Designing a minibinder against a Vibrio phage minor tail protein

The target was a phage minor tail protein domain-containing protein from Vibrio.

Target sequence: MKYLKKDTVPIDGHQISIRQLSGLERFEFLEYLSSTEMPETLNFSRDDTPTEERELAYQRALQDSLRAWQKFNHLGQSRLVAYGLVDDELSDDIEERHKQVRQWFSDSSIKALHDAIAILSGMEMKVEKEDTTDWATDPEEGDESNVFMDPKP

Starting binder sequence: MSRKEKKELLARKRMLLKQVEEALENFENILGWLEAEMAAMDDPDSPDGRMDERLRQKYLAGIDVLEEQKARLERGIAKLERELS

Co-folded model of the target and the binder:
């Protein structure tokens, strides 16, 4: 911690302090991901033209699967924030820190903090330069392909 | 299905596709971090190396599932776009 990089991130009009993860904390984060239960594999096999009933069942299963994957991703993102957030009100216990972070911040704030901590820790994020991110305002969500801005339409 | 219902379904599938793409990006980032960790490791057959390999396999399996859902959403979107054009 003594020689770890530090930075601040503007969240909802507040300057939130963050730091680089130590090598041990990076490993503990990966260990947490290893221990976290992944959502079930979604597999629909259709042998012919689907009936309306089968299509609705697929749509429901897909929505449930995506919700489960979003929760899984949120747990990982908030866990990284729990390691890298600097705040005197946070517990020394990582499990309690994780709960506090998930209670203190919105999903979008957790993603912003996660991305900044990952970059600070040398855990490079993909840059979504293809979208029209305006750095004078809030960055847009990462759009993988610029498909809505630079698509071949 | 009415034209209005098709437009609502199309909007929902586009939202879901964006969420799948975001999940894929997160999984690919973690996979990349993990592979970098494994490449720097002195002994990949250590307990730490075996844990990393198990985690790598979990994220690869997750990517396979998400890619499957991405492809299905893309086909459904393309169909609705044709019907609404």
């Amino acid at each position: 911690m003594k020689y770890l990089k530090k930075d601040t991130v503007p969240i909802d009009g507040h300057q939130i302090s963050i730091r680089q993860l130590s090598g041990l904390e990076r490993f503990e984060f990966l260990e947490y991901l290893s221990s976290t239960e992944m959502p079930e594999t979604l597999n629909f096999s259709r042998d012919d033209t689907p009936t309306e009933e089968r299509e609705l069942a697929y749509q429901r299963a897909l929505q449930d699967s995506l919700r489960a994957w979003q929760k899984f991703n949120h747990l990982g993102q908030s866990r990284l924030v729990a390691y890298g957030l600097v705040d005197d009100e946070l517990s020394d216990d990582i499990e309690e820190r994780h709960k506090q972070v998930r209670q203190w911040f919105s999903d979008s704030s957790i993603k912003a903090l996660h991305d900044a901590i990952a970059i600070l820790s040398g855990m490079e994020m993909k840059v979504e330069k293809e979208d029209t991110t305006d750095w004078a305002t809030d960055p847009e969500e990462g759009d993988e392909s610029n498909v809505f801005m630079d698509p071949k339409p | 299905m009415s034209r209005k219902e098709k437009k609502e379904l199309l909007a929902r599938k586009r939202m879901l596709l964006k969420q799948v793409e975001e999940a894929l990006e997160n999984f690919e980032n973690i996979l990349g971090w993990l592979e970098a960790e494994m490449a720097a490791m002195d002994d990949p057959d250590s307990p730490d190396g075996r844990m990393d390999e198990r985690l790598r396999q979990k994220y690869l399996a997750g990517i396979d599932v998400l890619e499957e859902q991405k492809a299905r959403l893309e086909r459904g979107i393309a169909k609705l776009e044709r019907e609404l054009s």

Every structure and outcome here reflects a computed prediction of the interface, not a laboratory measurement.

The first step was D52N, in the binder's second helix. Set against the starting design, the variant was predicted to be an equivalent binder. Neither aspartate nor asparagine kept a steady hold on the target, so removing the charge alone seemed to offer little. The starting design remained the template, the best design so far and the basis for the next replacement.

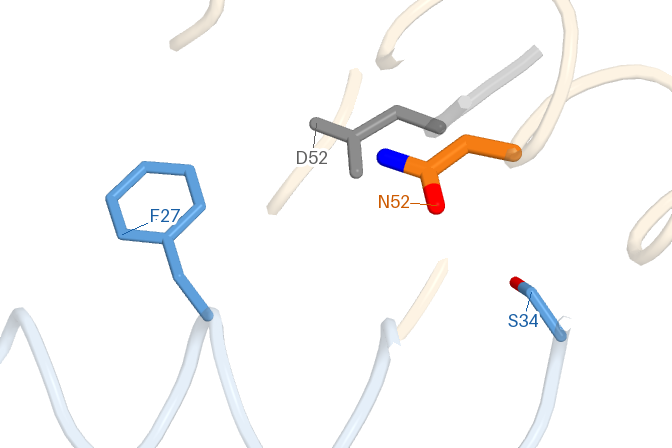
D52N near target F27 and S34, with the old side chain in gray, the new one in orange and target residues in blue. The close-ups each come from a single predicted structure, whose polar contacts are dashed; a bond that most other predictions lack is treated as absent in the text.

The next replacement at that position was D52F, and predicted binding improved. Where aspartate had found no lasting partner, phenylalanine settled against F27 and L30 on a target helix. Covering these greasy side chains with an aromatic ring probably accounted for the gain. This variant became the template.

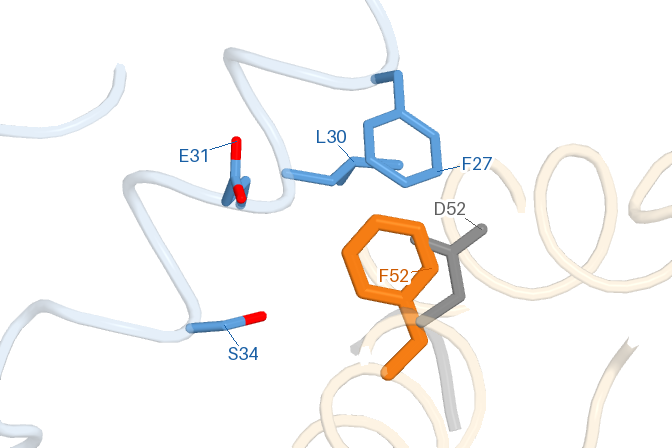
D52F with target F27, L30, E31 and S34.

E68D, farther along the second helix, was compared with the new template, and the predicted advantage went to the template. Glutamate had made no consistent contact in that model, and aspartate only grazed target loop residues S45 and R46. A shorter acid may be less able to reach the arginine, but the contacts did not clearly explain the loss.

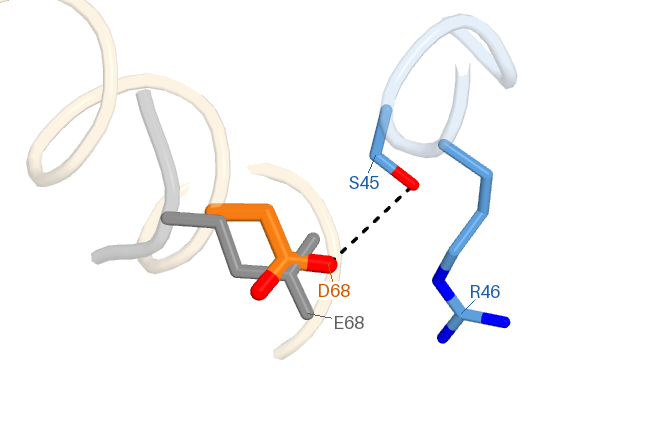
E68D beside target S45 and R46.

The F27S variant, altered in the binder's first helix, was predicted to bind more strongly than the template. The binder's phenylalanine had rested on target W69, which serine hardly reached. The binder shifted, bringing its Y59 against target F72 and its W33 against target R26 and L80, while some other packing was lost. The bulky ring may have been preventing a better overall fit. F27S was carried forward.

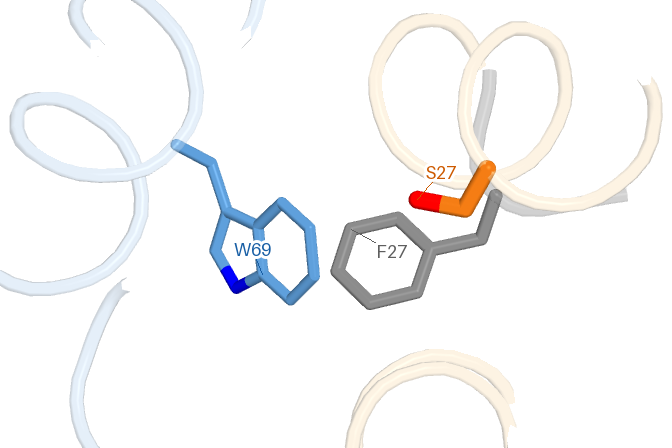
Binder replacement F27S beside target W69.

With F52Y, modelled binding was essentially unchanged. Tyrosine covered target F27 and L30 just as phenylalanine had, suggesting that the ring did the work and the added hydroxyl was merely tolerated. The template kept F52.

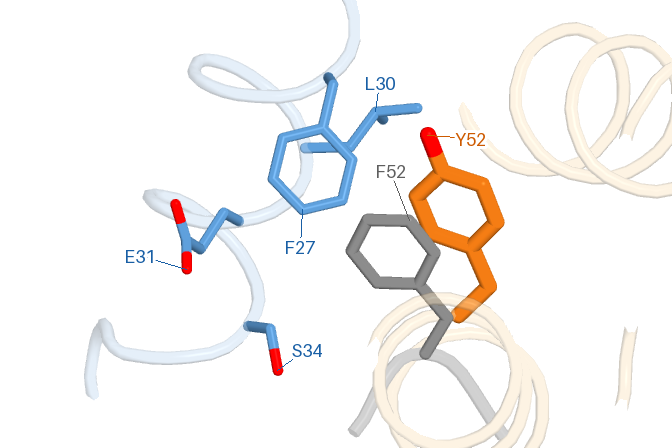
F52Y with target F27, L30, E31 and S34.

E25D, in the first helix, produced a predicted tie with the template. Both acids only brushed target K126, so shortening the side chain apparently had little to disturb. E25 stayed.

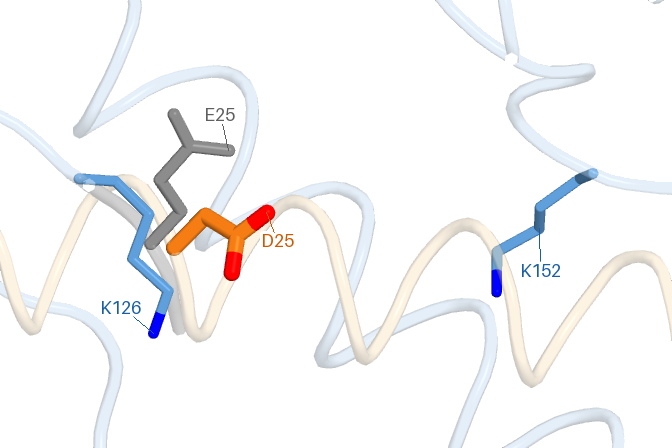
E25D near target K126 and K152.

The E37P variant, also changed in the first helix, was a weaker binder than the template in the prediction. Glutamate had formed a salt bridge with target R26 and lain against target L30. Proline made only glancing contact with either, and the binder moved. Both the lost charge pairing and proline's tendency to disrupt helices were plausible causes, and the replacement was dropped.

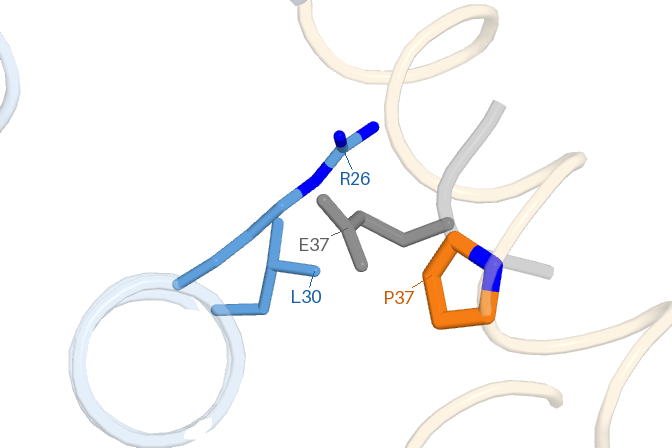
E37P with target R26 and L30.

The following step, F52W, impaired predicted binding. Tryptophan still met target F27 and L30 and also reached target E31, but the binder shifted and its L16 lost contact with target L62. Since phenylalanine and tyrosine had fared alike, the larger double ring was probably more than this patch could comfortably accommodate. F52 was retained.

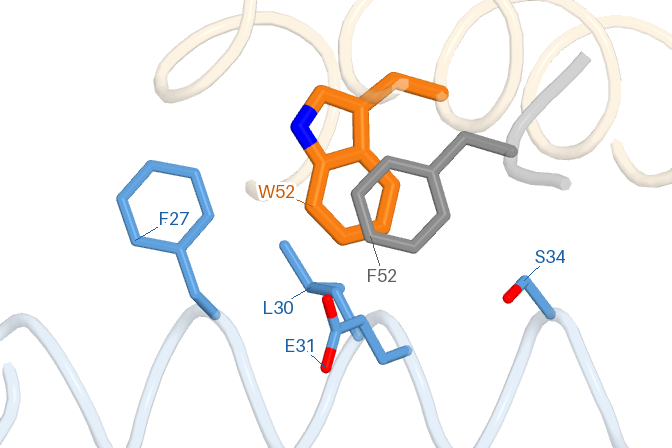
F52W with target F27, L30, E31 and S34.

Between S27E and the template, the prediction favored the template. Glutamate pressed against target W69, which serine had only skimmed. As the binder repositioned, its L66 came away from target W69 and its Y59 from target F72. Serine had now outranked both an aromatic and an acidic residue, suggesting that this position suited a small side chain, and it stayed.

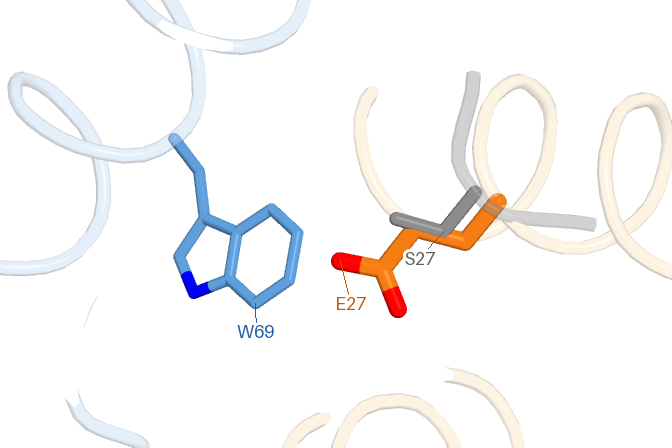
S27E beside target W69.

Set against the template, the first-helix variant W33F was computed to be an equivalent binder. Tryptophan had nestled among target R26, F29, L80, S121 and M123. With some movement of the binder, phenylalanine kept target R26, F29 and M123 and picked up L30. A smaller aromatic ring seemed sufficient for this largely hydrophobic site, but the template kept W33.

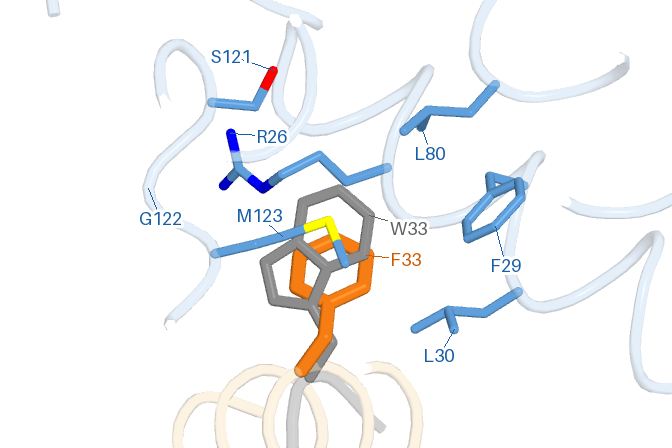
W33F among target R26, F29, L30, L80, S121 and M123.

K18R left predicted binding unchanged. Neither lysine nor arginine engaged the target steadily from this first-helix position, and the positive charge was preserved. The replacement was not adopted.

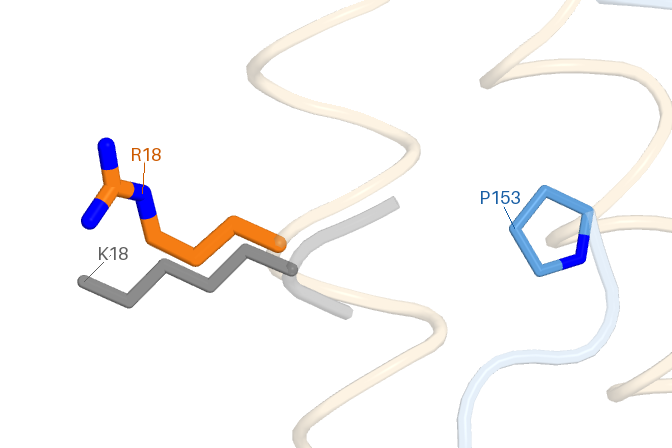
K18R with target P153.

L9A, early in the first helix, tied with the template in the prediction. Leucine had only lightly touched target Q59, and alanine had no regular partner. That marginal contact evidently contributed little, and L9 remained.

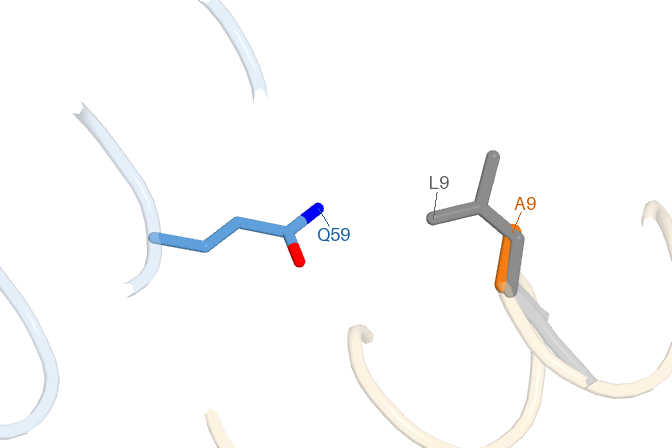
L9A near target Q59.

The N26T variant was expected to bind about as well as the template. From the first helix, asparagine had leaned on target N73 and formed a hydrogen bond with target Q77. Threonine preserved the packing without that bond, which suggested the bond was dispensable. The template kept N26.

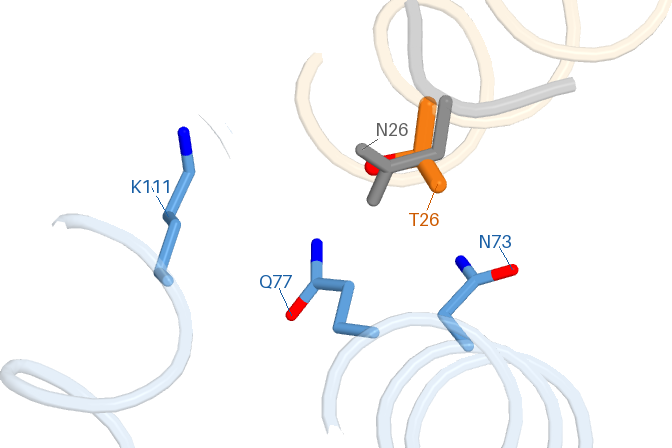
N26T with target N73, Q77 and K111.

With Y59L, in the second helix, modelled binding improved. Tyrosine had contacted target M38 and F72, whereas leucine kept only M38. The binder settled differently: its I30 moved from target F29 to L33, and its W33 left target R26 and L80 to meet A118 and form a hydrogen bond with the backbone of target E124. The smaller hydrophobic side chain may have helped by letting the neighboring helix sit better. Y59L joined the template.

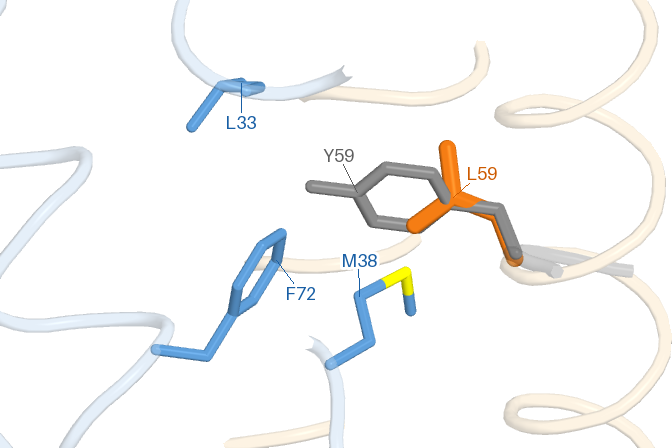
Y59L with target L33, M38 and F72.

L16Q against this updated template was a predicted draw. Leucine, in the first helix, had lain against target Q59, L62 and Q63. Glutamine formed hydrogen bonds with target Q59 and Q63 and touched L62 and L66, while binder R12 lost its own bond to Q59. The polar gains and the losses may have cancelled out, and L16 stayed.

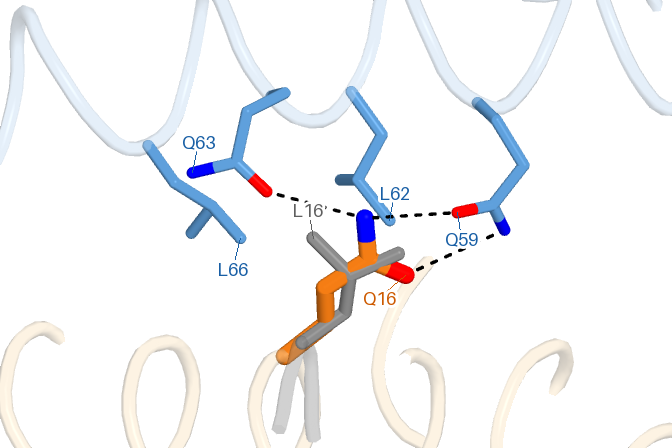
L16Q among target Q59, L62, Q63 and L66.

The E28Q variant was modelled as a binder equivalent to the template. Neutralizing this first-helix glutamate reduced a salt bridge with target K126 to a faint touch. Charge pairs often yield little when water competes for them, which may have been the case here. E28 was retained.

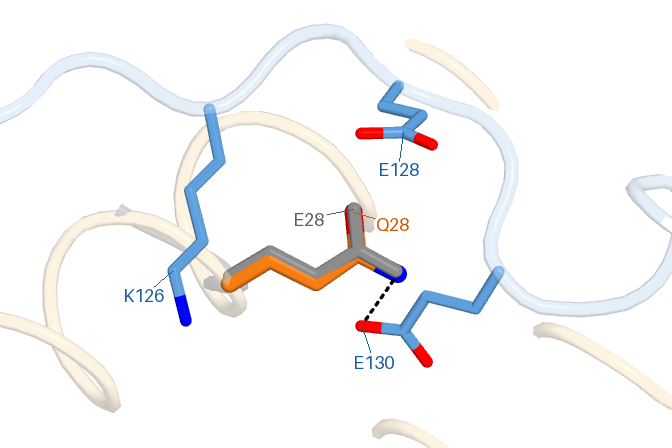
E28Q near target K126, E128 and E130.

Predicted binding was also unchanged by N29T, one position along. Like asparagine, threonine rested on target M125 and formed a hydrogen bond with the backbone of target K126. Either small polar residue appeared able to serve this loop, and the template kept N29.

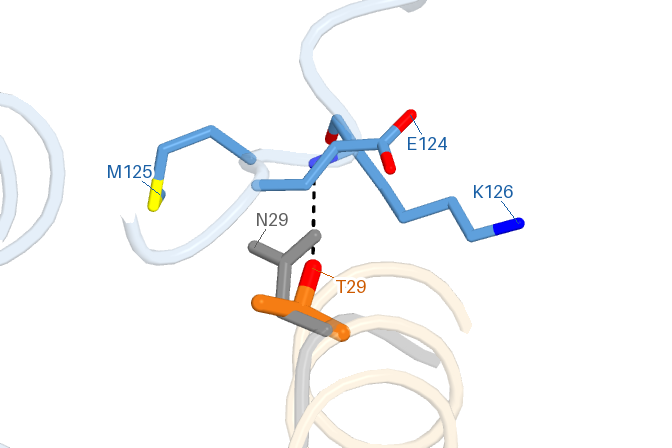
N29T with target E124, M125 and K126.

A61K, in the second helix, came out level with the template in predicted binding. Alanine and lysine both just grazed target T41, so the added length and charge apparently found no use. The replacement was not carried forward.

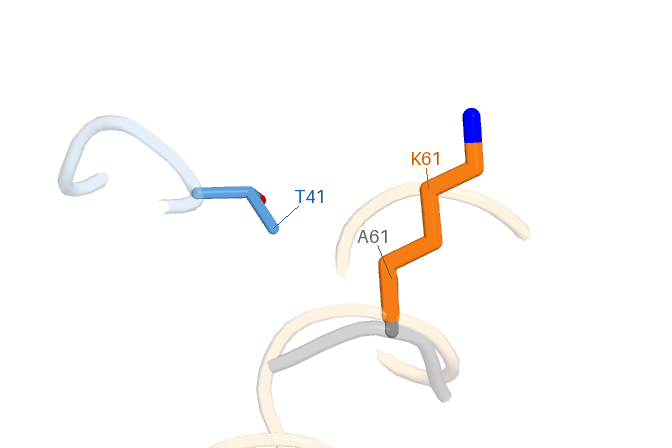
A61K near target T41.

The best design overall combined F27S, D52F and Y59L. It ranked far above the starting design in predicted binding, and its interface was modelled with confidence.

Final binder sequence: MSRKEKKELLARKRMLLKQVEEALENSENILGWLEAEMAAMDDPDSPDGRMFERLRQKLLAGIDVLEEQKARLERGIAKLERELS

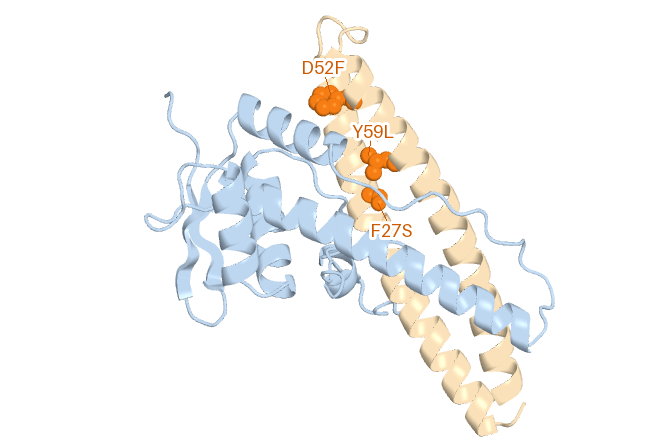
The final complex, with the target in pale blue, the binder in pale orange and the side chains changed by F27S, D52F and Y59L as orange spheres.

Taken together, the predictions favored a binder that covered the target's hydrophobic surfaces with side chains of the appropriate size. Binder position 52 did best with phenylalanine or tyrosine against target F27 and L30. Position 59 preferred leucine to tyrosine beside target M38, and position 27 preferred a small serine next to target W69. Position 33 accepted either tryptophan or phenylalanine against target F29 and M123. Binder I30, L34, L55, L66 and L73 supplied further hydrophobic packing in the final model, though none was varied.

Among the binder's polar positions, the predictions favored keeping E37, which ended up against target F27 and L30, and E68, which paired with target R46 in the final model. Positions 16, 26, 28 and 29 also contacted the target but tolerated the polar alternatives tried. The choices to avoid, by these predictions, were aspartate, asparagine or an oversized tryptophan at 52, phenylalanine or glutamate at 27, proline at 37 and the shorter acid at 68.